# Tuning a minibinder against a rotifer translationally-controlled tumor protein homolog

A lone tryptophan, the only one in the chain, marks this site on the translationally-controlled tumor protein homolog from Eurotatoria. It sits on a helix near two loops, and a 73-residue minibinder lays its first helix across them. Every structure and binding outcome here is computed rather than measured.

Target sequence: MKLFLDIFTGDELCSDSYPIKLVDDVYYEVEGKNISQSNDIDDSLIGGNKAPEGSEAASEEGGVSSSTVTGINVVMTHKLEETPFDKASFKDWLKTYSKKLKEHLQENAPDRVQPFTAGMTKLAKDILSKFDEYRFYLGESMNIDGMVVLQYYREDGLTPIFIYFKDGVREEKY

Starting binder: MTREEKKRLLTLQHLIYSSRNARENAEEEGASEEEQERRMLAAFDSILDLFTEWLGRPAHPREEALELVRAAM

Here is the predicted structure of the unmutated complex.
């Protein structure tokens, strides 16, 4: 199994446990799933070991079918933290992040600079043209100096798709 | 971390990021040195307002706070 770690923060952003598509040699589209976790478990059996995001203690005390945690599997598994952006602040973040990443590539992988620049220019235009369709996440550390992961819904309105910048992650096998 | 603490951290991270970028963005647009400083300080005002809200009082008089920021940057 491969983990995708933020090259700047070290946060675990994703893994290869999901359908992944590389687009324009610059970003991955990772297919997530809306999930519901039931916490109606006899707590004598598990002792509240289920760790639904954000409400473990309340879920254990509920102990019955009325206790359900919902979310997106990618977000819950990798502890992504949603953060707000408006169009202006996202443009500013992307400009600065892209410059930092380009400088990193110039130093460490110069043959990536041209494909990165071309692909990111196209991607930025697409994102800004449909800006209201996106949600934005930081890694578990909530460090905005790392990658902002984007999420939109496929045309079916049900399938969350996550965008990760290829050059902003490194793979780690374990 | 509580939900309120997360919200404050995220808000602060965004404001700090914007403040750091404000001067460089103005310089790239060809703004004067005075306009560069004005934009940096205006972006930083939001950070000062946030601390005032969280502390329930001003941390420093505005001019003193701006000098401390300049000295730290």
């Amino acid at each position: 199994m491969k983990l995708f770690l933020d090259i700047f923060t070290g946060d675990e952003l994703c893994s290869d446990s999901y359908p992944i598509k590389l687009v324009d040699d610059v970003y991955y589209e990772v297919e997530g799933k809306n999930i519901s976790q039931s916490n109606d478990i006899d707590d004598s059996l598990i002792g509240g070991n289920k760790a639904p995001e954000g409400s473990e203690a309340a879920s254990e005390e509920g102990g019955v079918s009325s206790s359900t945690v919902t979310g997106i599997n990618v977000v819950m598994t990798h502890k992504l933290e949603e953060t707000p952006f408006d169009k202006a602040s996202f443009k500013d973040w992307l400009k600065t992040y892209s410059k930092k990443l380009k400088e990193h590539l110039q130093e460490n992988a110069p043959d990536r600079v041209q494909p990165f620049t071309a692909g990111m220019t196209k991607l930025a235009k697409d994102i800004l043209s449909k800006f209201d369709e996106y949600r934005f996440y930081l890694g578990e550390s909530m460090n905005i100096d790392g990658m902002v992961v984007l999420q939109y819904y496929r045309e079916d309105g049900l399938t969350p798709i996550f965008i990760y910048f290829k050059d902003g992650v490194r793979e780690e096998k374990y | 971390m509580t939900r309120e603490e997360k919200k404050r951290l995220l808000t602060l991270q965004h404001l700090i990021y914007s403040s750091r970028n404000a001067r460089e963005n103005a310089e790239e647009e060809g703004a004067s040195e005075e306009e560069q400083e004005r934009r940096m300080l205006a972006a930083f005002d939001s950070i000062l307002d946030l601390f005032t809200e969280w502390l329930g009082r001003p941390a420093h008089p505005r001019e003193e706070a701006l000098e401390l920021v300049r000295a730290a940057m």

Each candidate is made from the incumbent, the best design so far, and compared with it. All swaps are in the binder.

## Y17R/R20L

Predicted affinity with Y17R/R20L is compromised, so the starting design stays. On helix 1, binder Y17 lies against target W93, T96 and I144 and hydrogen-bonds to the W93 backbone, while binder R20 pairs with target D145. The candidate cannot be placed reliably, so its contacts are unknown. Losing the ring, the salt bridge or both could be responsible.

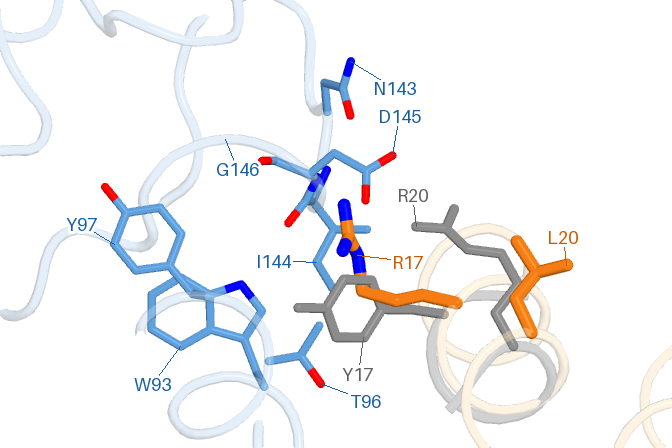
Y17R/R20L laid onto the earlier pose, with old side chains gray, new ones orange and target residues, including W93, T96, I144 and D145, blue. The close-ups each come from a single predicted structure, whose polar contacts are dashed; the text follows the consensus of the predictions, so the two can differ.

## H14Y/N25E

In the H14Y/N25E candidate, modelled binding is stronger, making it the incumbent. Binder Y14 keeps the histidine's hydrogen bonds to target T83 and the P84 backbone, and its packing against F85 and I144. Binder position 25 trades hydrogen bonds with target D92 and K95 for a like charge near D92, hardly an obvious gain.

The pose also shifts: binder L10 reaches target L138, binder L50 meets target P84, and binder R3 replaces K6 as the partner of target E81. The new seating may be the benefit, but neither swap can be credited alone.

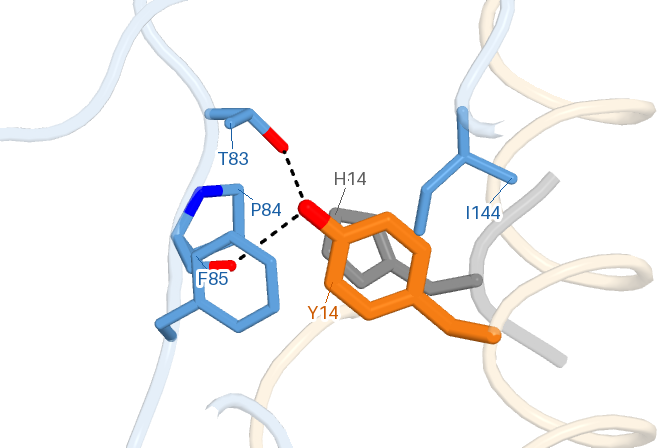
H14Y with target T83, P84, F85 and I144.

## E25I/F51R

The predicted effect of E25I/F51R is essentially null, and the incumbent stays. Binder I25 removes the like charge near target D92 but finds no lasting partner. On helix 2, binder R51 still rests on target P84 and adds hydrogen bonds to its backbone and to T83, while binder Y14 loses its own bond to T83. Gains and losses may cancel.

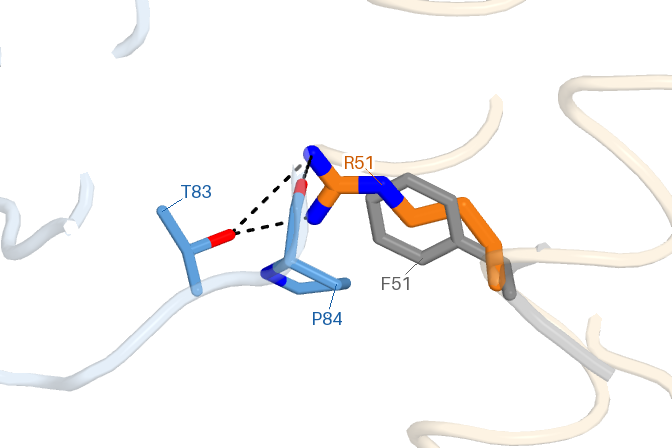
F51R with target T83 and P84.

## L50A

With L50A, the binder is expected to underperform the incumbent by a wide margin, so leucine stays. From helix 2, L50 covers target P84 and F85, whereas alanine only grazes P84. New contacts elsewhere, including a salt bridge from binder K7 to target E81, do not compensate. These two nonpolar rings apparently need a substantial hydrophobic partner.

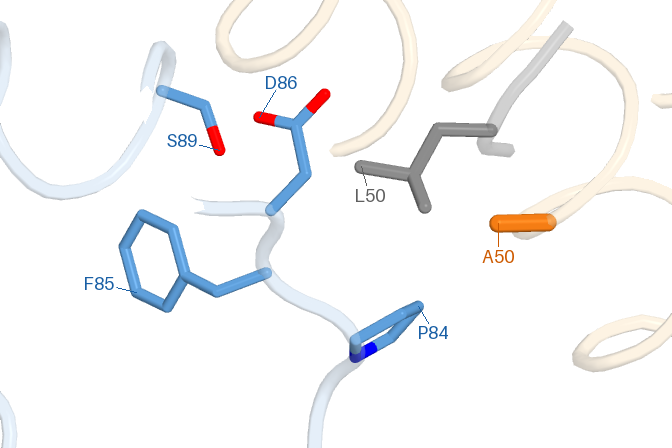
L50A with target P84, F85, D86 and S89.

## F51Y

Computed affinity drops with F51Y, and the swap is discarded. Tyrosine keeps the contact with target P84 and adds a hydrogen bond to its backbone. However, binder Y14 loses its bond to target T83, and binder Y17 comes off target W93. The added hydroxyl seems to cost more along helix 1 than it earns locally.

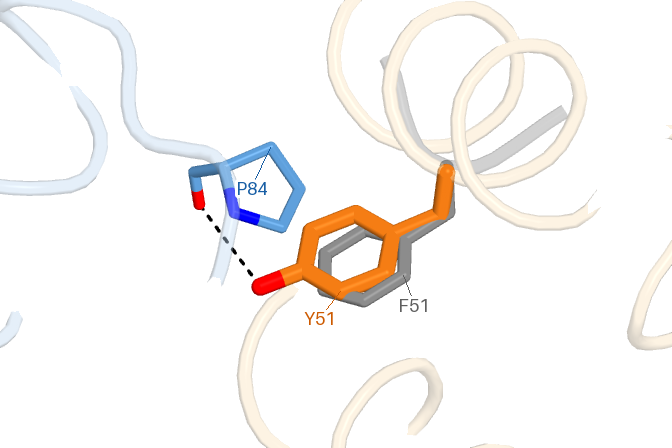
F51Y with target P84.

## H60Y

The H60Y candidate is predicted to hold the target more tightly, and it becomes the incumbent. Neither histidine nor tyrosine at this binder loop position touches the target consistently. Binder Q13 gains a hydrogen bond to target N143, so the effect may be indirect, but the contacts do not show how it arises.

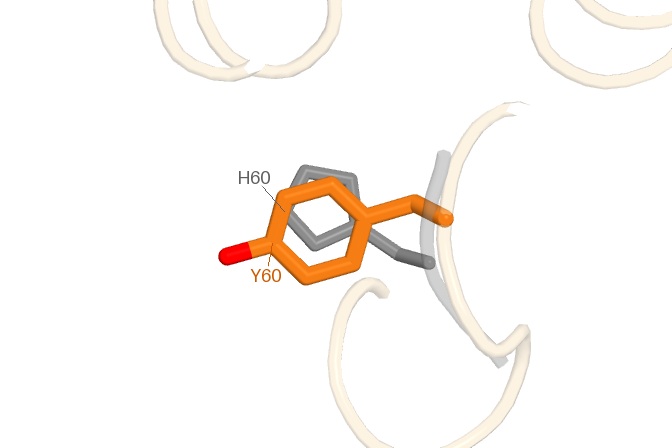
H60Y, with no target residue near enough to draw.

## E25T

E25T has an unfavorable effect on modelled binding, so glutamate stays. In the incumbent, binder E25 forms a salt bridge with target K95 despite lying near D92. Threonine only brushes K95, and binder Q13 loses its bond to target N143. The salt bridge may outweigh the repulsion here, though the earlier tie with E25I/F51R suggests that glutamate's value depends on context.

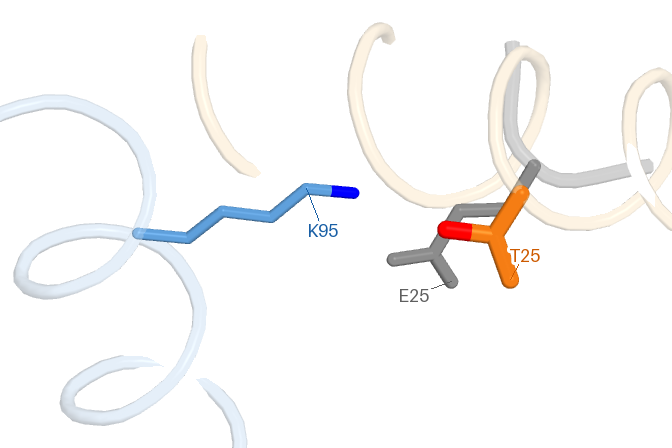
E25T with target K95.

## S18H

With S18H included, the binder is predicted to outbind the incumbent, and the swap is kept. On helix 1, serine offers just a hydrogen bond to target D92. Histidine retains that bond and also lies against target S89 and D92, plausibly filling space that serine leaves open. Elsewhere, binder Y14 gains packing against target T83, and the salt bridge to target E81 passes from binder R3 back to K6.

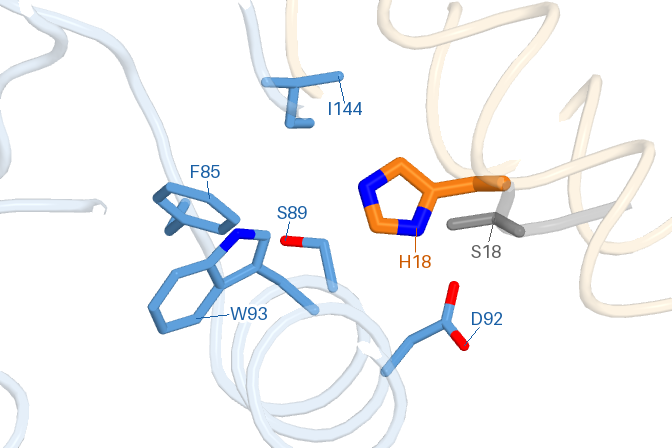
S18H with target F85, S89, D92, W93 and I144.

## K7D/M40A

Predicted affinity improves with K7D/M40A, and both swaps carry forward. Neither binder position, 7 on helix 1 or 40 on helix 2, has a persistent target contact before or after. Binder W54 newly meets target E82, but the contacts do not explain why, or which swap matters.

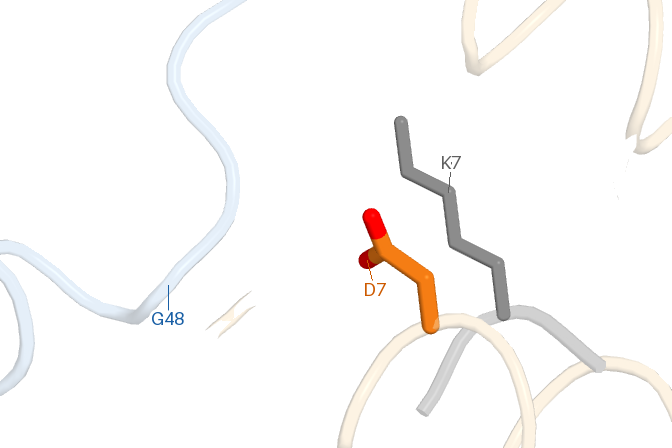
K7D with target G48.

## H18F

In the H18F candidate, computed binding is about as strong as in the incumbent, which keeps its histidine. Phenylalanine extends the packing from target S89 and D92 to W93 and I144 but gives up the hydrogen bond to D92. Binder Y14 also loses its packing against target T83. Extra nonpolar contact appears to balance these losses.

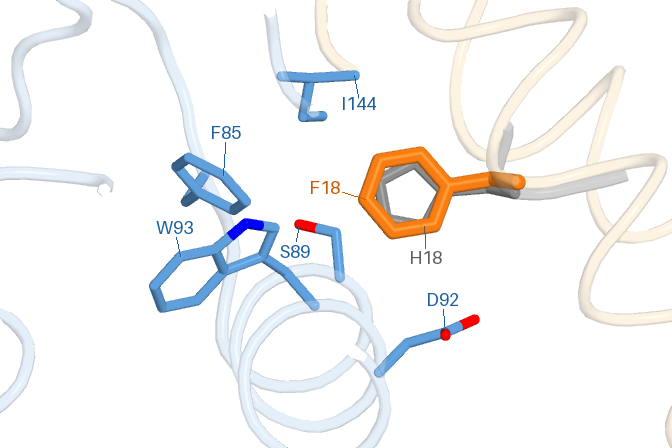
H18F with target F85, S89, D92, W93 and I144.

## N21T/I47L

The predicted effect of N21T/I47L is strongly unfavorable, and both swaps are dropped. Binder N21, on helix 1, hydrogen-bonds to target D92 and T96. The shorter threonine touches D92 but makes neither bond. On helix 2, binder L47 settles against target S89, which isoleucine only skims. The lost bonds are the likelier cause, although the pair does not isolate them.

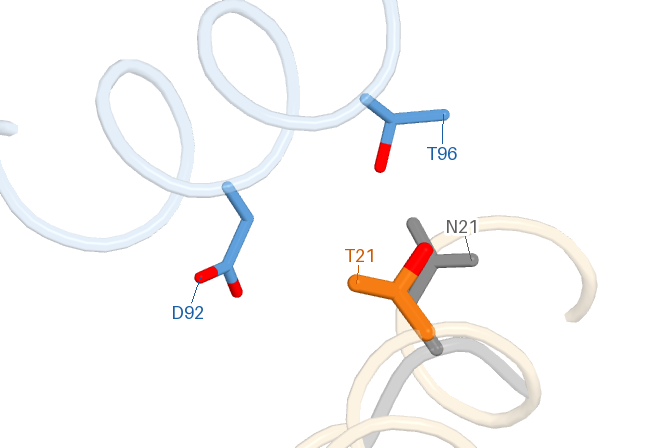
N21T with target D92 and T96.

## N21D/L50Y

Carrying N21D/L50Y, the binder is expected to fall far behind the incumbent, so neither swap is kept. Binder D21 loses both hydrogen bonds and puts a negative charge beside target D92, which also loses its bond to binder H18. Binder Y50 still covers target P84 and F85, reaches D86 and bonds to the F85 backbone. Repulsion is a natural suspect, but the bulkier tyrosine may contribute.

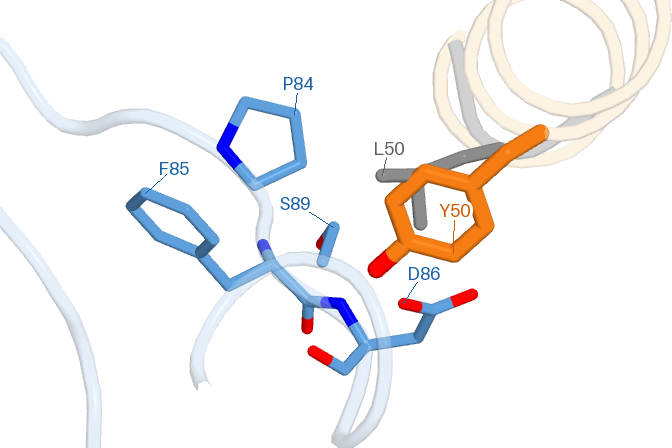
L50Y with target P84, F85, D86 and S89.

## R3W/N21L

Modelled affinity is compromised by R3W/N21L, and the incumbent stands. Binder position 3 has no stable target contact with either side chain. Binder L21 touches target D92 but cannot replace the amide's hydrogen bonds, and binder M1 and L10 leave target M142. This again suggests that asparagine matters, though each replacement has come with another swap.

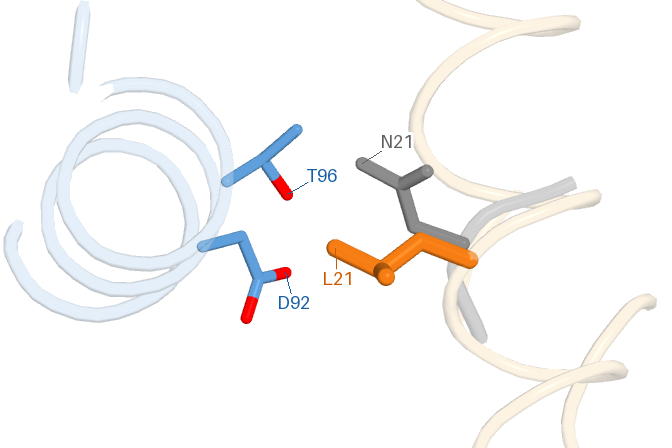
N21L with target D92 and T96.

## M1Y/Y17L

The M1Y/Y17L candidate is predicted to bind about as strongly as the incumbent and is not adopted. Binder L17 covers target W93, T96 and I144 as tyrosine does, suggesting that the ring is dispensable. At the binder's tip, Y1 loses the methionine's contact with target M142. Other changes run both ways: binder H18 gains target W93, while binder E25 loses its salt bridge to target K95.

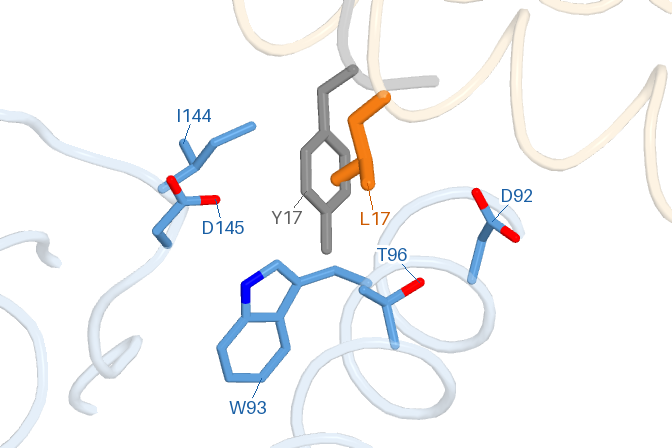
Y17L with target D92, W93, T96, I144 and D145.

## Y17K

The computed effect of Y17K on binding is roughly null, so tyrosine stays. Lysine gives up target W93 and T96, keeps I144 and forms a salt bridge with D145, apparently an even trade. Positive charge at binder position 17 is therefore an unlikely sole explanation for the Y17R/R20L result, although that candidate has a different background.

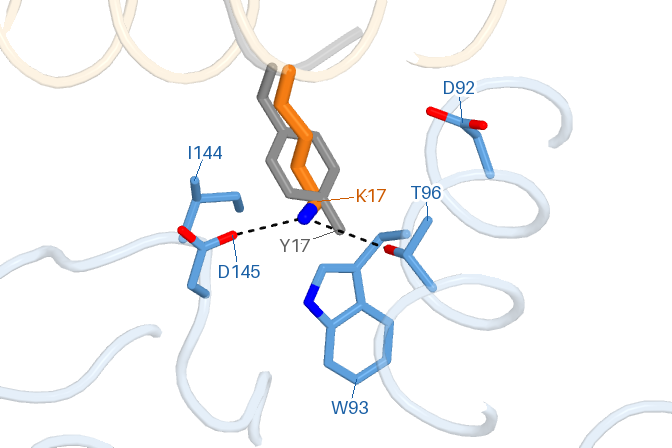
Y17K with target D92, W93, T96, I144 and D145.

## The resulting design

The best design carries K7D/H14Y/S18H/N25E/M40A/H60Y. Its predicted binding is far better than that of the start, and its interface is modelled with confidence.

Final binder: MTREEKDRLLTLQYLIYHSRNAREEAEEEGASEEEQERRALAAFDSILDLFTEWLGRPAYPREEALELVRAAM

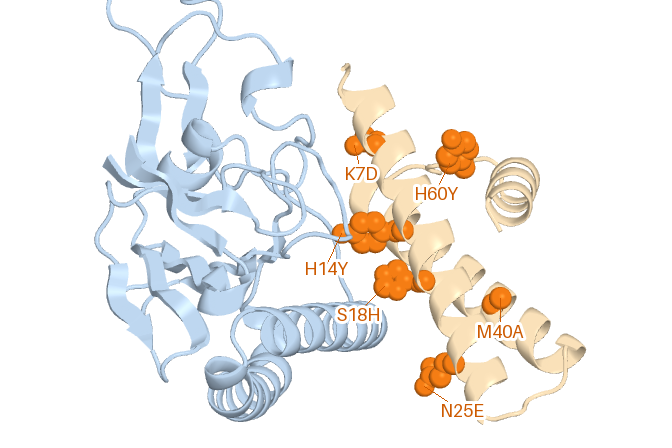
The final complex, with the target pale blue, the binder pale orange and side chains that differ from the start as orange spheres.

## What this target wants

The predictions favor a first helix that combines nonpolar packing with well-placed hydrogen bonds. Binder M1, K6 and L10 gather around target M142, binder Q13 bonds to the backbone of target M142 and I144, and binder Y14 spans target T83, F85 and I144. Binder position 17 accepts tyrosine, leucine or lysine, all of which reach target I144.

Against the target helix, the models prefer a ring, histidine or phenylalanine, at binder position 18. They also favor a neutral amide at 21 to bridge target D92 and T96, and glutamate over threonine at 25 to meet target K95. On helix 2, hydrophobic binder L50, F51 and W54 cover the target loop around P84.

The predictions argue against shrinking binder L50, adding a hydroxyl to F51 and, less directly, replacing N21, especially with an acid beside target D92. A new contact is best judged by what it displaces across the whole interface.